# Substitutions in a minibinder against tRNA pseudouridine synthase D

The target was tRNA pseudouridine synthase D from Enterobacteriaceae, possibly a single domain of it.

Target sequence: MSAARSALFNQIVAERLKKADVNQVVDGDALQLAGRGSWFVATTEELAELQRRVNDKELMITAALPGSGEWGTQREALAFEQAAVAAETELQALLVREKVEAARRAMLPVSATIKLELVG

Starting binder sequence: SNDDNRKRWLMTAFIDEKDEHGNVIEQYTMEAILTTKQVISFLSTLLESGNAKNPEETRQQLEDLESQ

Backbone model:
């Protein structure tokens, strides 16, 4: 997996963090079953129940590792992810050219240490 | 307070991806420029989920931010 996918993933997560709580389910999110690689698309009708399952740590909200093929999100979530990296045309073209398939990664880190620097 | 909307933080998360035996198989970073309120929300979620590698350190960071 390339640094290019990780850089694009980080941009998506950063924009998501600016918008809302990192744990808030959005229409069309790709929700990963905790401890598994499988995921499914959140529907508007189920958002309240899916939010409960995320809060209970049964499901993980994901962001794309961009690449070729379907990203997995739909509707609002897909539009958000695409907009977040729209300016990175060269990196996305490289991934498609190299036939790197799109994937999902949970946005909330599993084991993380945080560094903070005041910049403004 | 209005200070939360004026300050910007570079948040860097250093993440260990582990296998089923607890061995670190990948390390990576996540970076974002966030307001104080956004950082507080993220740290709170990280602690509540049990995903902070050093929970006491992260709790102290959260308390320091909340005291501003």
């Amino acid at each position: 997996m390339s640094a290019a996918r990780s850089a694009l993933f980080n941009q998506i997560v950063a924009e998501r963090l600016k918008k809302a709580d990192v744990n808030q389910v959005v229409d069309g999110d790709a929700l990963q079953l905790a401890g598994r690689g499988s995921w499914f698309v959140a529907t508007t009708e189920e958002l309240a129940e899916l939010q409960r399952r995320v809060n209970d740590k049964e499901l993980m909200i994901t962001a794309a590792l961009p690449g070729s093929g379907e990203w997995g999100t739909q509707r609002e979530a897909l539009a958000f992810e695409q907009a977040a990296v729209a300016a990175e045309t060269e990196l996305q073209a490289l991934l498609v050219r190299e036939k790197v398939e799109a994937a999902r990664r949970a946005m909330l880190p599993v084991s993380a240490t945080i560094k903070l620097e005041l910049v403004g | 307070s209005n200070d939360d909307n004026r300050k910007r933080w570079l948040m860097t998360a250093f993440i260990d991806e582990k296998d089923e035996h607890g061995n670190v198989i990948e390390q990576y970073t996540m970076e974002a420029i966030l307001t104080t309120k956004q950082v507080i929300s993220f740290l709170s979620t990280l602690l509540e989920s049990g995903n902070a590698k050093n929970p006491e350190e992260t709790r102290q960071q959260l308390e320091d931010l909340e005291s501003q």

All structures and binding effects were predicted by computation rather than measured.

## Candidate 1: Y28E and L34R

With Y28E and L34R, predicted affinity for the target decreased. In the binder's second strand, Y28 had rested against target R105 and L34 against target L17. E28 found no lasting partner despite its complementary charge, and R34 hydrogen-bonded to the backbone of target K18 instead. Binder M30 and A32 also lost contact with target V13 and A14. Reduced nonpolar packing probably outweighed the gains, so the starting design remained the parent sequence.

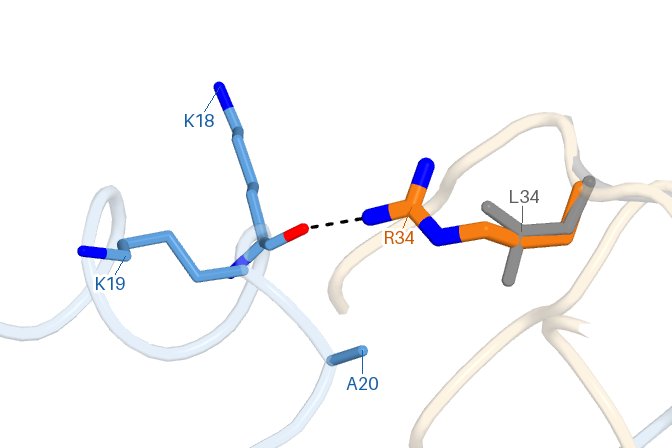
L34R near target K18, K19 and A20, with the old binder overlaid on the new pose (old side chain gray, new orange, target residues blue). Each close-up shows one of several predicted models, with close polar atoms joined by dashes; the text follows the consensus of the predictions, so the two can differ.

## Candidate 2: T45S and K53Q

The T45S, K53Q variant was expected to bind about as tightly as the parent sequence. In the first helix, the smaller S45 only grazed target V22, against which threonine had packed. In the following loop, Q53 kept lysine's packing and backbone hydrogen bond with target A112 and added a bond to target T113. Neither substitution was kept.

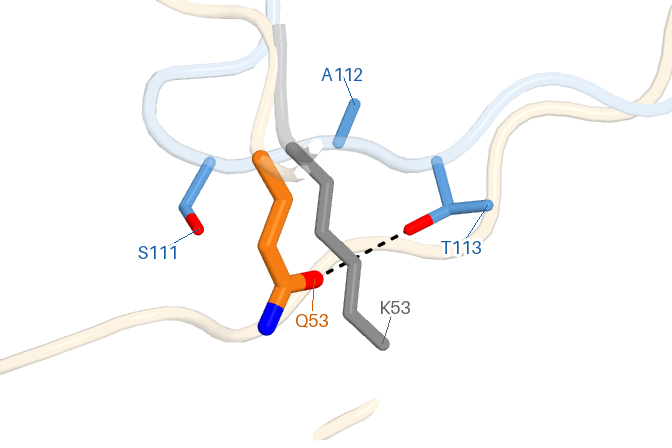
K53Q beside target S111, A112 and T113.

## Candidate 3: K53Q

The binder bearing K53Q alone performed like the parent sequence in the predictions. Glutamine hydrogen-bonded to target S111 and T113 while preserving the contacts with target A112. Exposed polar groups already bond with water, which may explain why the new bonds brought no benefit. K53 stayed.

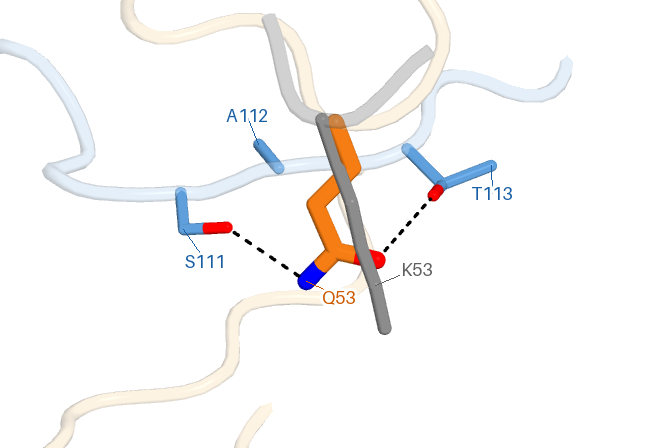
K53Q on its own, with target S111, A112 and T113.

## Candidate 4: I15V

With I15V, computed affinity rose. This first-strand position packed against target P109 both before and after. Binder M30 gained contacts with target F9 and P109, while binder L46 lost target A112. Valine suits a strand and is a methylene shorter than isoleucine, so it may have let its neighbors settle closer. This candidate became the parent sequence.

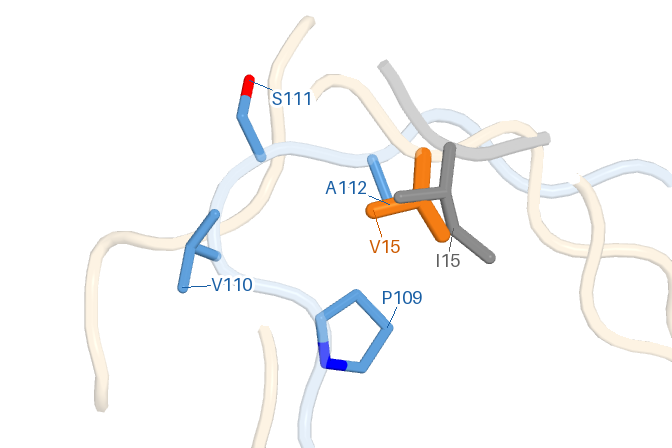
I15V beside target P109, V110, S111 and A112.

## Candidate 5: I33D

One would have expected the I33D variant to bind as tightly as the parent sequence. Both side chains, in the second strand, merely brushed target K18 and V119. Such a peripheral site apparently tolerated a charge, and the substitution was not retained.

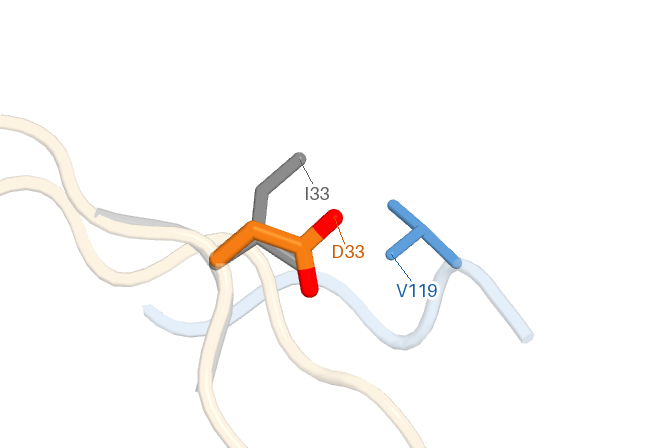
I33D near target V119.

## Candidate 6: N54D

The binder bearing N54D matched the parent sequence in predicted binding. This loop residue made only glancing contact with target A112 and T113 as either amide or acid, leaving the new charge without an evident partner. N54 stayed.

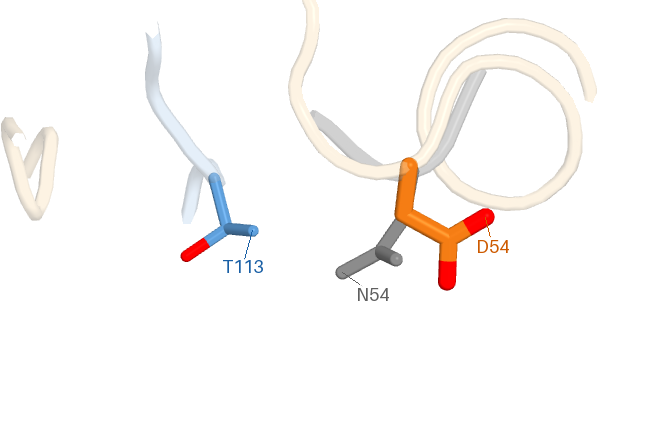
N54D near target T113.

## Candidate 7: W9I and T45L

Given W9I and T45L, affinity was predicted to increase. In the first strand, W9 had spread across target L116, E117 and L118, whereas I9 packed only on L116. In the first helix, T45 had touched target V22 and L108, and L45 now met target N23 and L108. Isoleucine favors strands, and leucine suits both a helix and a nonpolar neighbor, so either could have helped. Both entered the parent sequence.

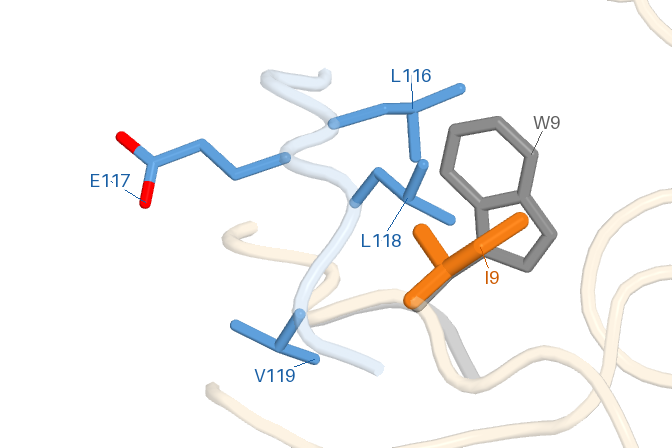
W9I alongside target L116, E117, L118 and V119.

## Candidate 8: E17V

The E17V variant was expected to bind more weakly than the parent sequence. E17, in the first strand, had only skimmed target V110, and valine made no persistent contact. So small a contact change did not explain the decline, though a nonpolar group may have been ill-suited to this spot. The substitution was dropped.

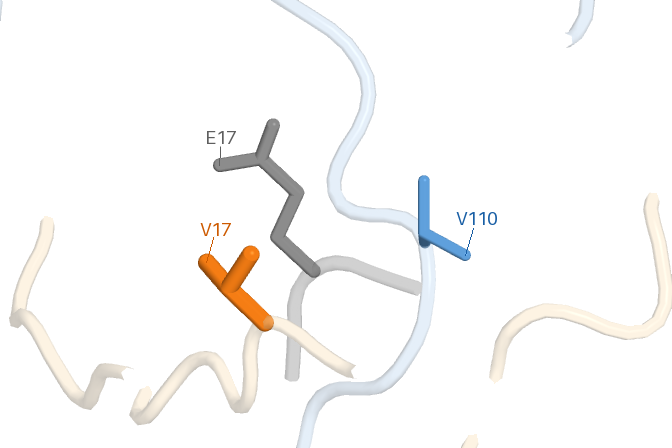
E17V near target V110.

## Candidate 9: L10K and L43K

The binder bearing L10K and L43K fell far below the parent sequence in predicted binding. In the first strand, K10 preserved the backbone hydrogen bond to target E117 but formed no salt bridge with it. In the first helix, L43 had packed against target I114, which K43 hardly reached. A charge in that hydrophobic contact was a plausible cause, although L10K may have contributed. Both leucines stayed.

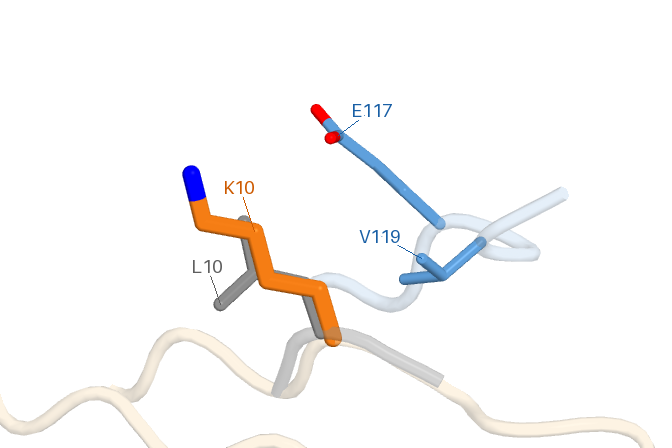
L10K beside target E117 and V119.

## Candidate 10: R8L

With R8L, modelled affinity decreased. Arginine and leucine made the same backbone hydrogen bond from the first strand to target V119, so the contacts offered no explanation. R8 was retained.

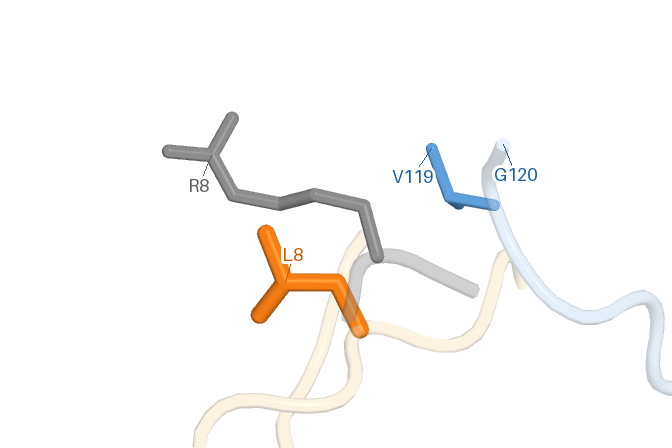
R8L beside target V119 and G120.

## Candidate 11: E31Q

One would have expected the E31Q variant to bind about as well as the parent sequence. This second-strand residue lay at the fringe of target N10 and A14 in both forms, so its charge seemed to matter little. The parent sequence was unchanged.

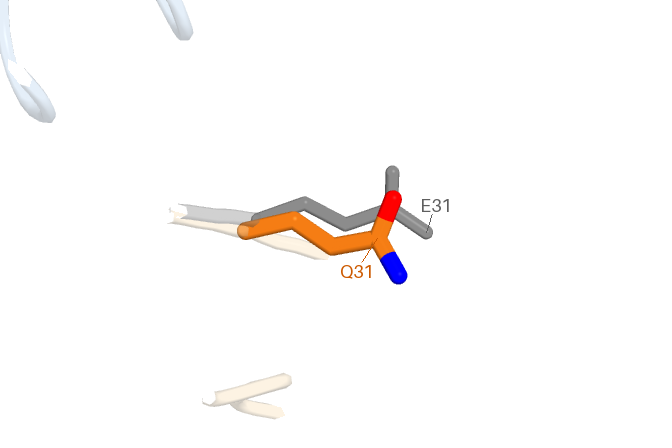
E31Q, with no target residue close enough to be drawn.

## Candidate 12: L34F and L45K

The binder bearing L34F and L45K was predicted to underperform the parent sequence by a wide margin. F34 kept leucine's contact with target L17 and also reached target A14. K45 exchanged packing on target N23 and L108 for a salt bridge with target D21.

Along the second strand, binder E26 lost its salt bridge to target R105, and binder M30 and A32 lost target V13 and A14. The bulkier ring may have displaced the strand, or the new ion pair may have been a poor trade for leucine's packing. Neither substitution was kept.

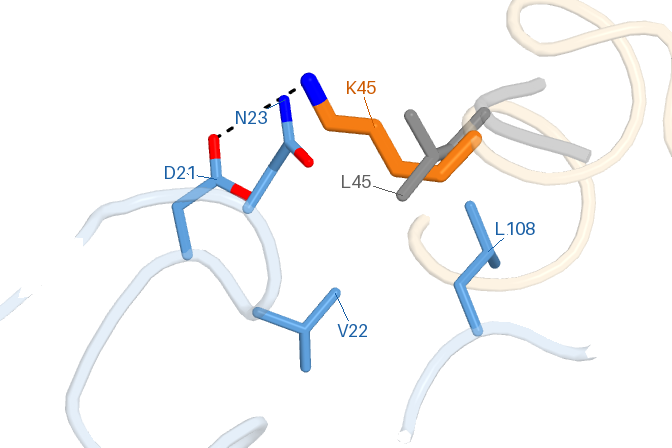
L45K among target D21, V22, N23 and L108.

## Candidate 13: F42Y and N51E

With F42Y and N51E, predicted affinity increased. In the first helix, F42 had packed on target L17 and P109, whereas Y42 lay against target L17 and I114. In the loop, N51 had hydrogen-bonded to target K57 and the backbone of target P109. E51 formed a salt bridge with K57, bonded to the backbone of target S111 and kept the backbone pairing with target A112.

Elsewhere, binder V15 shifted from target P109 to V110, and binder E17 gained a hydrogen bond to target Q32. Charge complementarity with K57 was a likely contributor, but tyrosine's share could not be separated. Both substitutions joined the parent sequence.

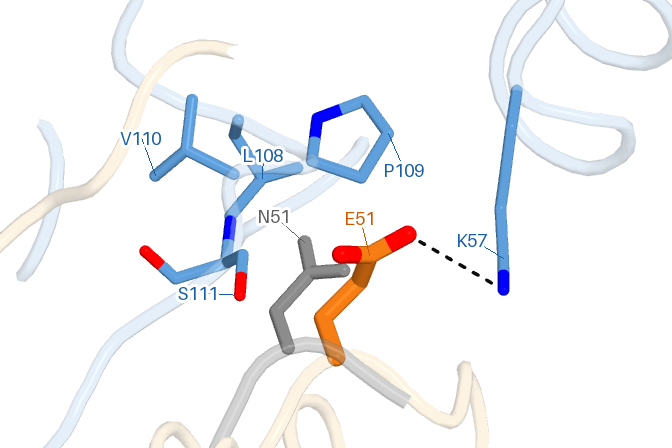
N51E with target K57, L108, P109, V110 and S111.

## Candidate 14: S41R and E51N

The S41R, E51N variant was expected to bind far more weakly than the parent sequence. In the first helix, S41 had scarcely met target V22, while R41 packed on target A20. Restoring N51 reduced the salt bridge with target K57 to a neutral hydrogen bond, and binder L45 lost its packing on target V22 and L108. This fitted a role for the E51 charge, though the large arginine could also have disturbed the helix. Both were discarded.

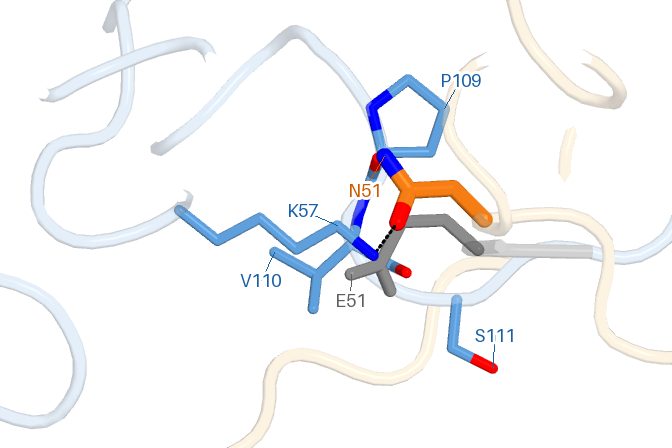
E51N with target K57, P109, V110 and S111.

## Candidate 15: S41N

The binder bearing S41N performed like the parent sequence in the modelling. Where serine had grazed target V22, asparagine hydrogen-bonded to the backbone of target A20. A bond at the edge of the interface apparently added little, and S41 stayed.

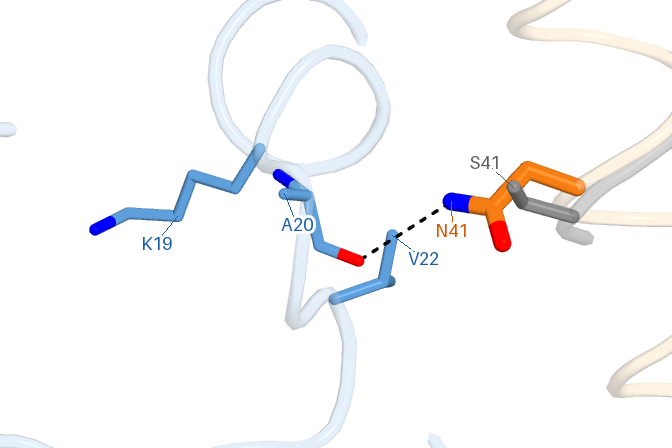
S41N near target K19, A20 and V22.

## Candidate 16: E17S

With E17S, predicted affinity stayed about level. Serine lost glutamate's hydrogen bond to target Q32 and found no replacement, so that bond appeared dispensable. Set against E17V in an earlier parent sequence, this suggested that polarity mattered more here than a particular contact. E17 was kept.

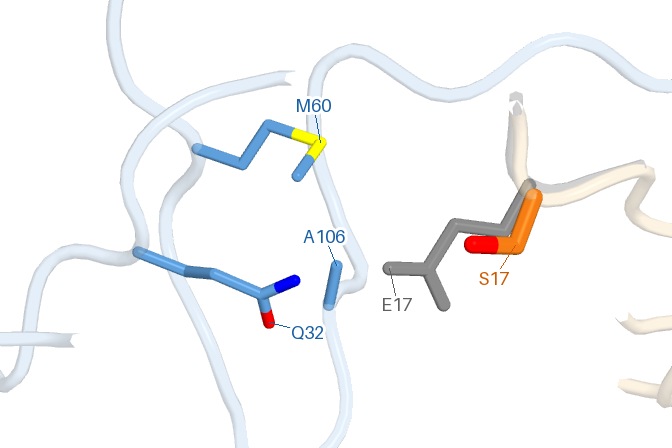
E17S near target Q32, M60 and A106.

## Candidate 17: E26Q

The E26Q variant was expected to bind roughly as tightly as the parent sequence. Neutralizing this second-strand residue removed its salt bridge to target R105, leaving only a faint contact. The ion pair was probably worth little, perhaps because water screened it. The substitution was not adopted.

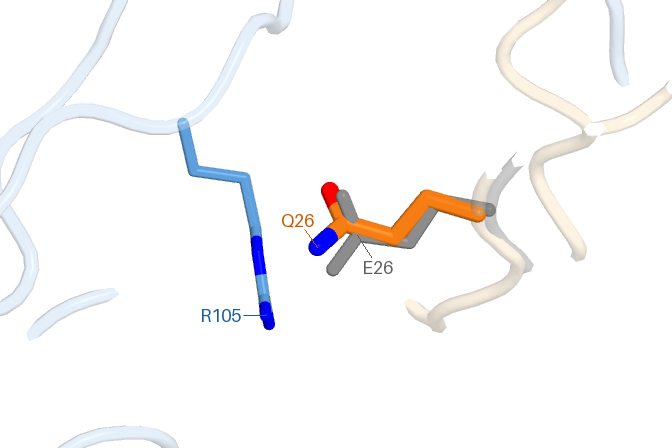
E26Q beside target R105.

## Candidate 18: E17D and E26K

The binder bearing E17D and E26K was on a par with the parent sequence in computed binding. The shorter D17 lost the bond to target Q32, and K26 replaced the salt bridge with a positive charge close to target R105. Tolerance of even this reversal reinforced the inference that both contacts were minor. Neither change was carried forward.

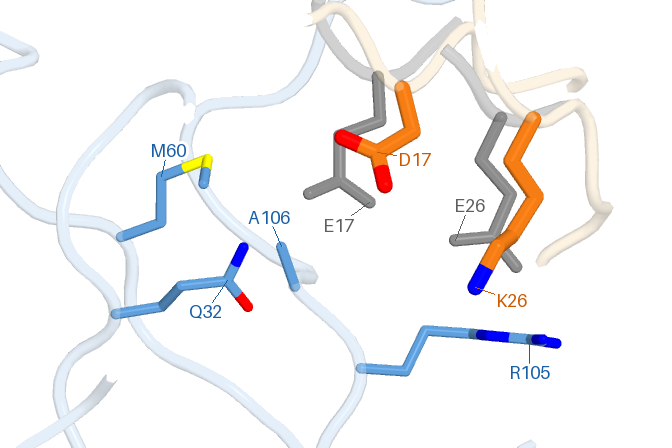
E17D and E26K with target Q32, M60, R105 and A106.

## Candidate 19: Q38E

Given Q38E, affinity was predicted to hold steady. Both residues packed from the first helix against target K18, and glutamate formed no salt bridge with it. Proximity to a lysine was seemingly not enough to reward an acid. Q38 stayed.

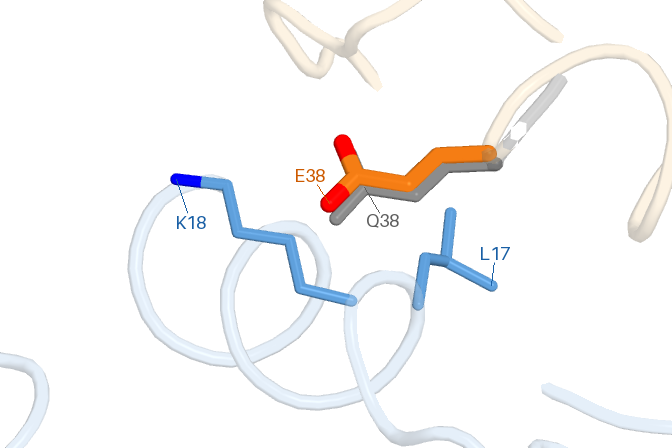
Q38E beside target L17 and K18.

## The final design

Candidate 13 was the best overall, carrying W9I, I15V, F42Y, T45L and N51E. It was predicted to bind far better than the starting design, with a confidently modelled interface.

Final binder sequence: SNDDNRKRILMTAFVDEKDEHGNVIEQYTMEAILTTKQVISYLSLLLESGEAKNPEETRQQLEDLESQ

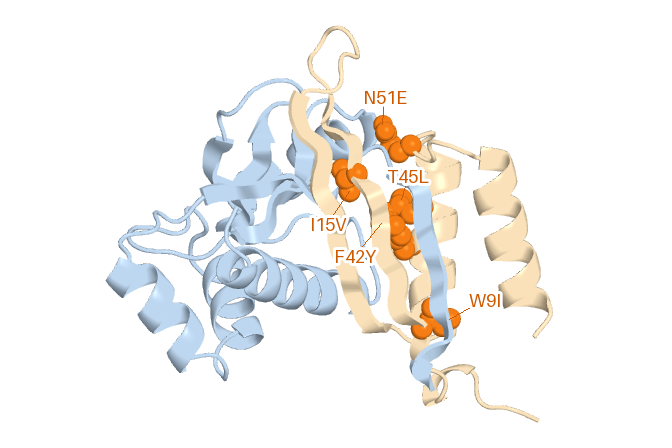
The final complex, with the target pale blue, the binder pale orange and side chains that differ from the start as orange spheres.

## What the predictions favored

The modelled interface rested on strand pairing, with the backbones of binder R8, L10, T12, F14 and D16 bonded along target S111 to G120. Nonpolar packing supported it: binder I9, M11 and V39 met target L116, while binder Y42, L43 and L46 covered target I114. Binder M30, A32 and L34 lay against the target helix from F9 to K18.

The predictions favored valine at binder position 15, the only gain isolated by a single substitution. They also favored I9 together with L45, and an aromatic Y42 together with an acidic E51 facing target K57. Arginine was preferred to leucine at position 8, and polar residues to valine at 17. Binder positions 26, 31, 33, 38, 53 and 54 tolerated changes of charge.

The main thing to avoid appeared to be charge at hydrophobic contacts such as binder positions 28, 34, 43 and 45, although each was tested only alongside another substitution. Extra hydrogen bonds at the rim brought no predicted gain, and candidates that traded nonpolar packing for charged side chains fared worse.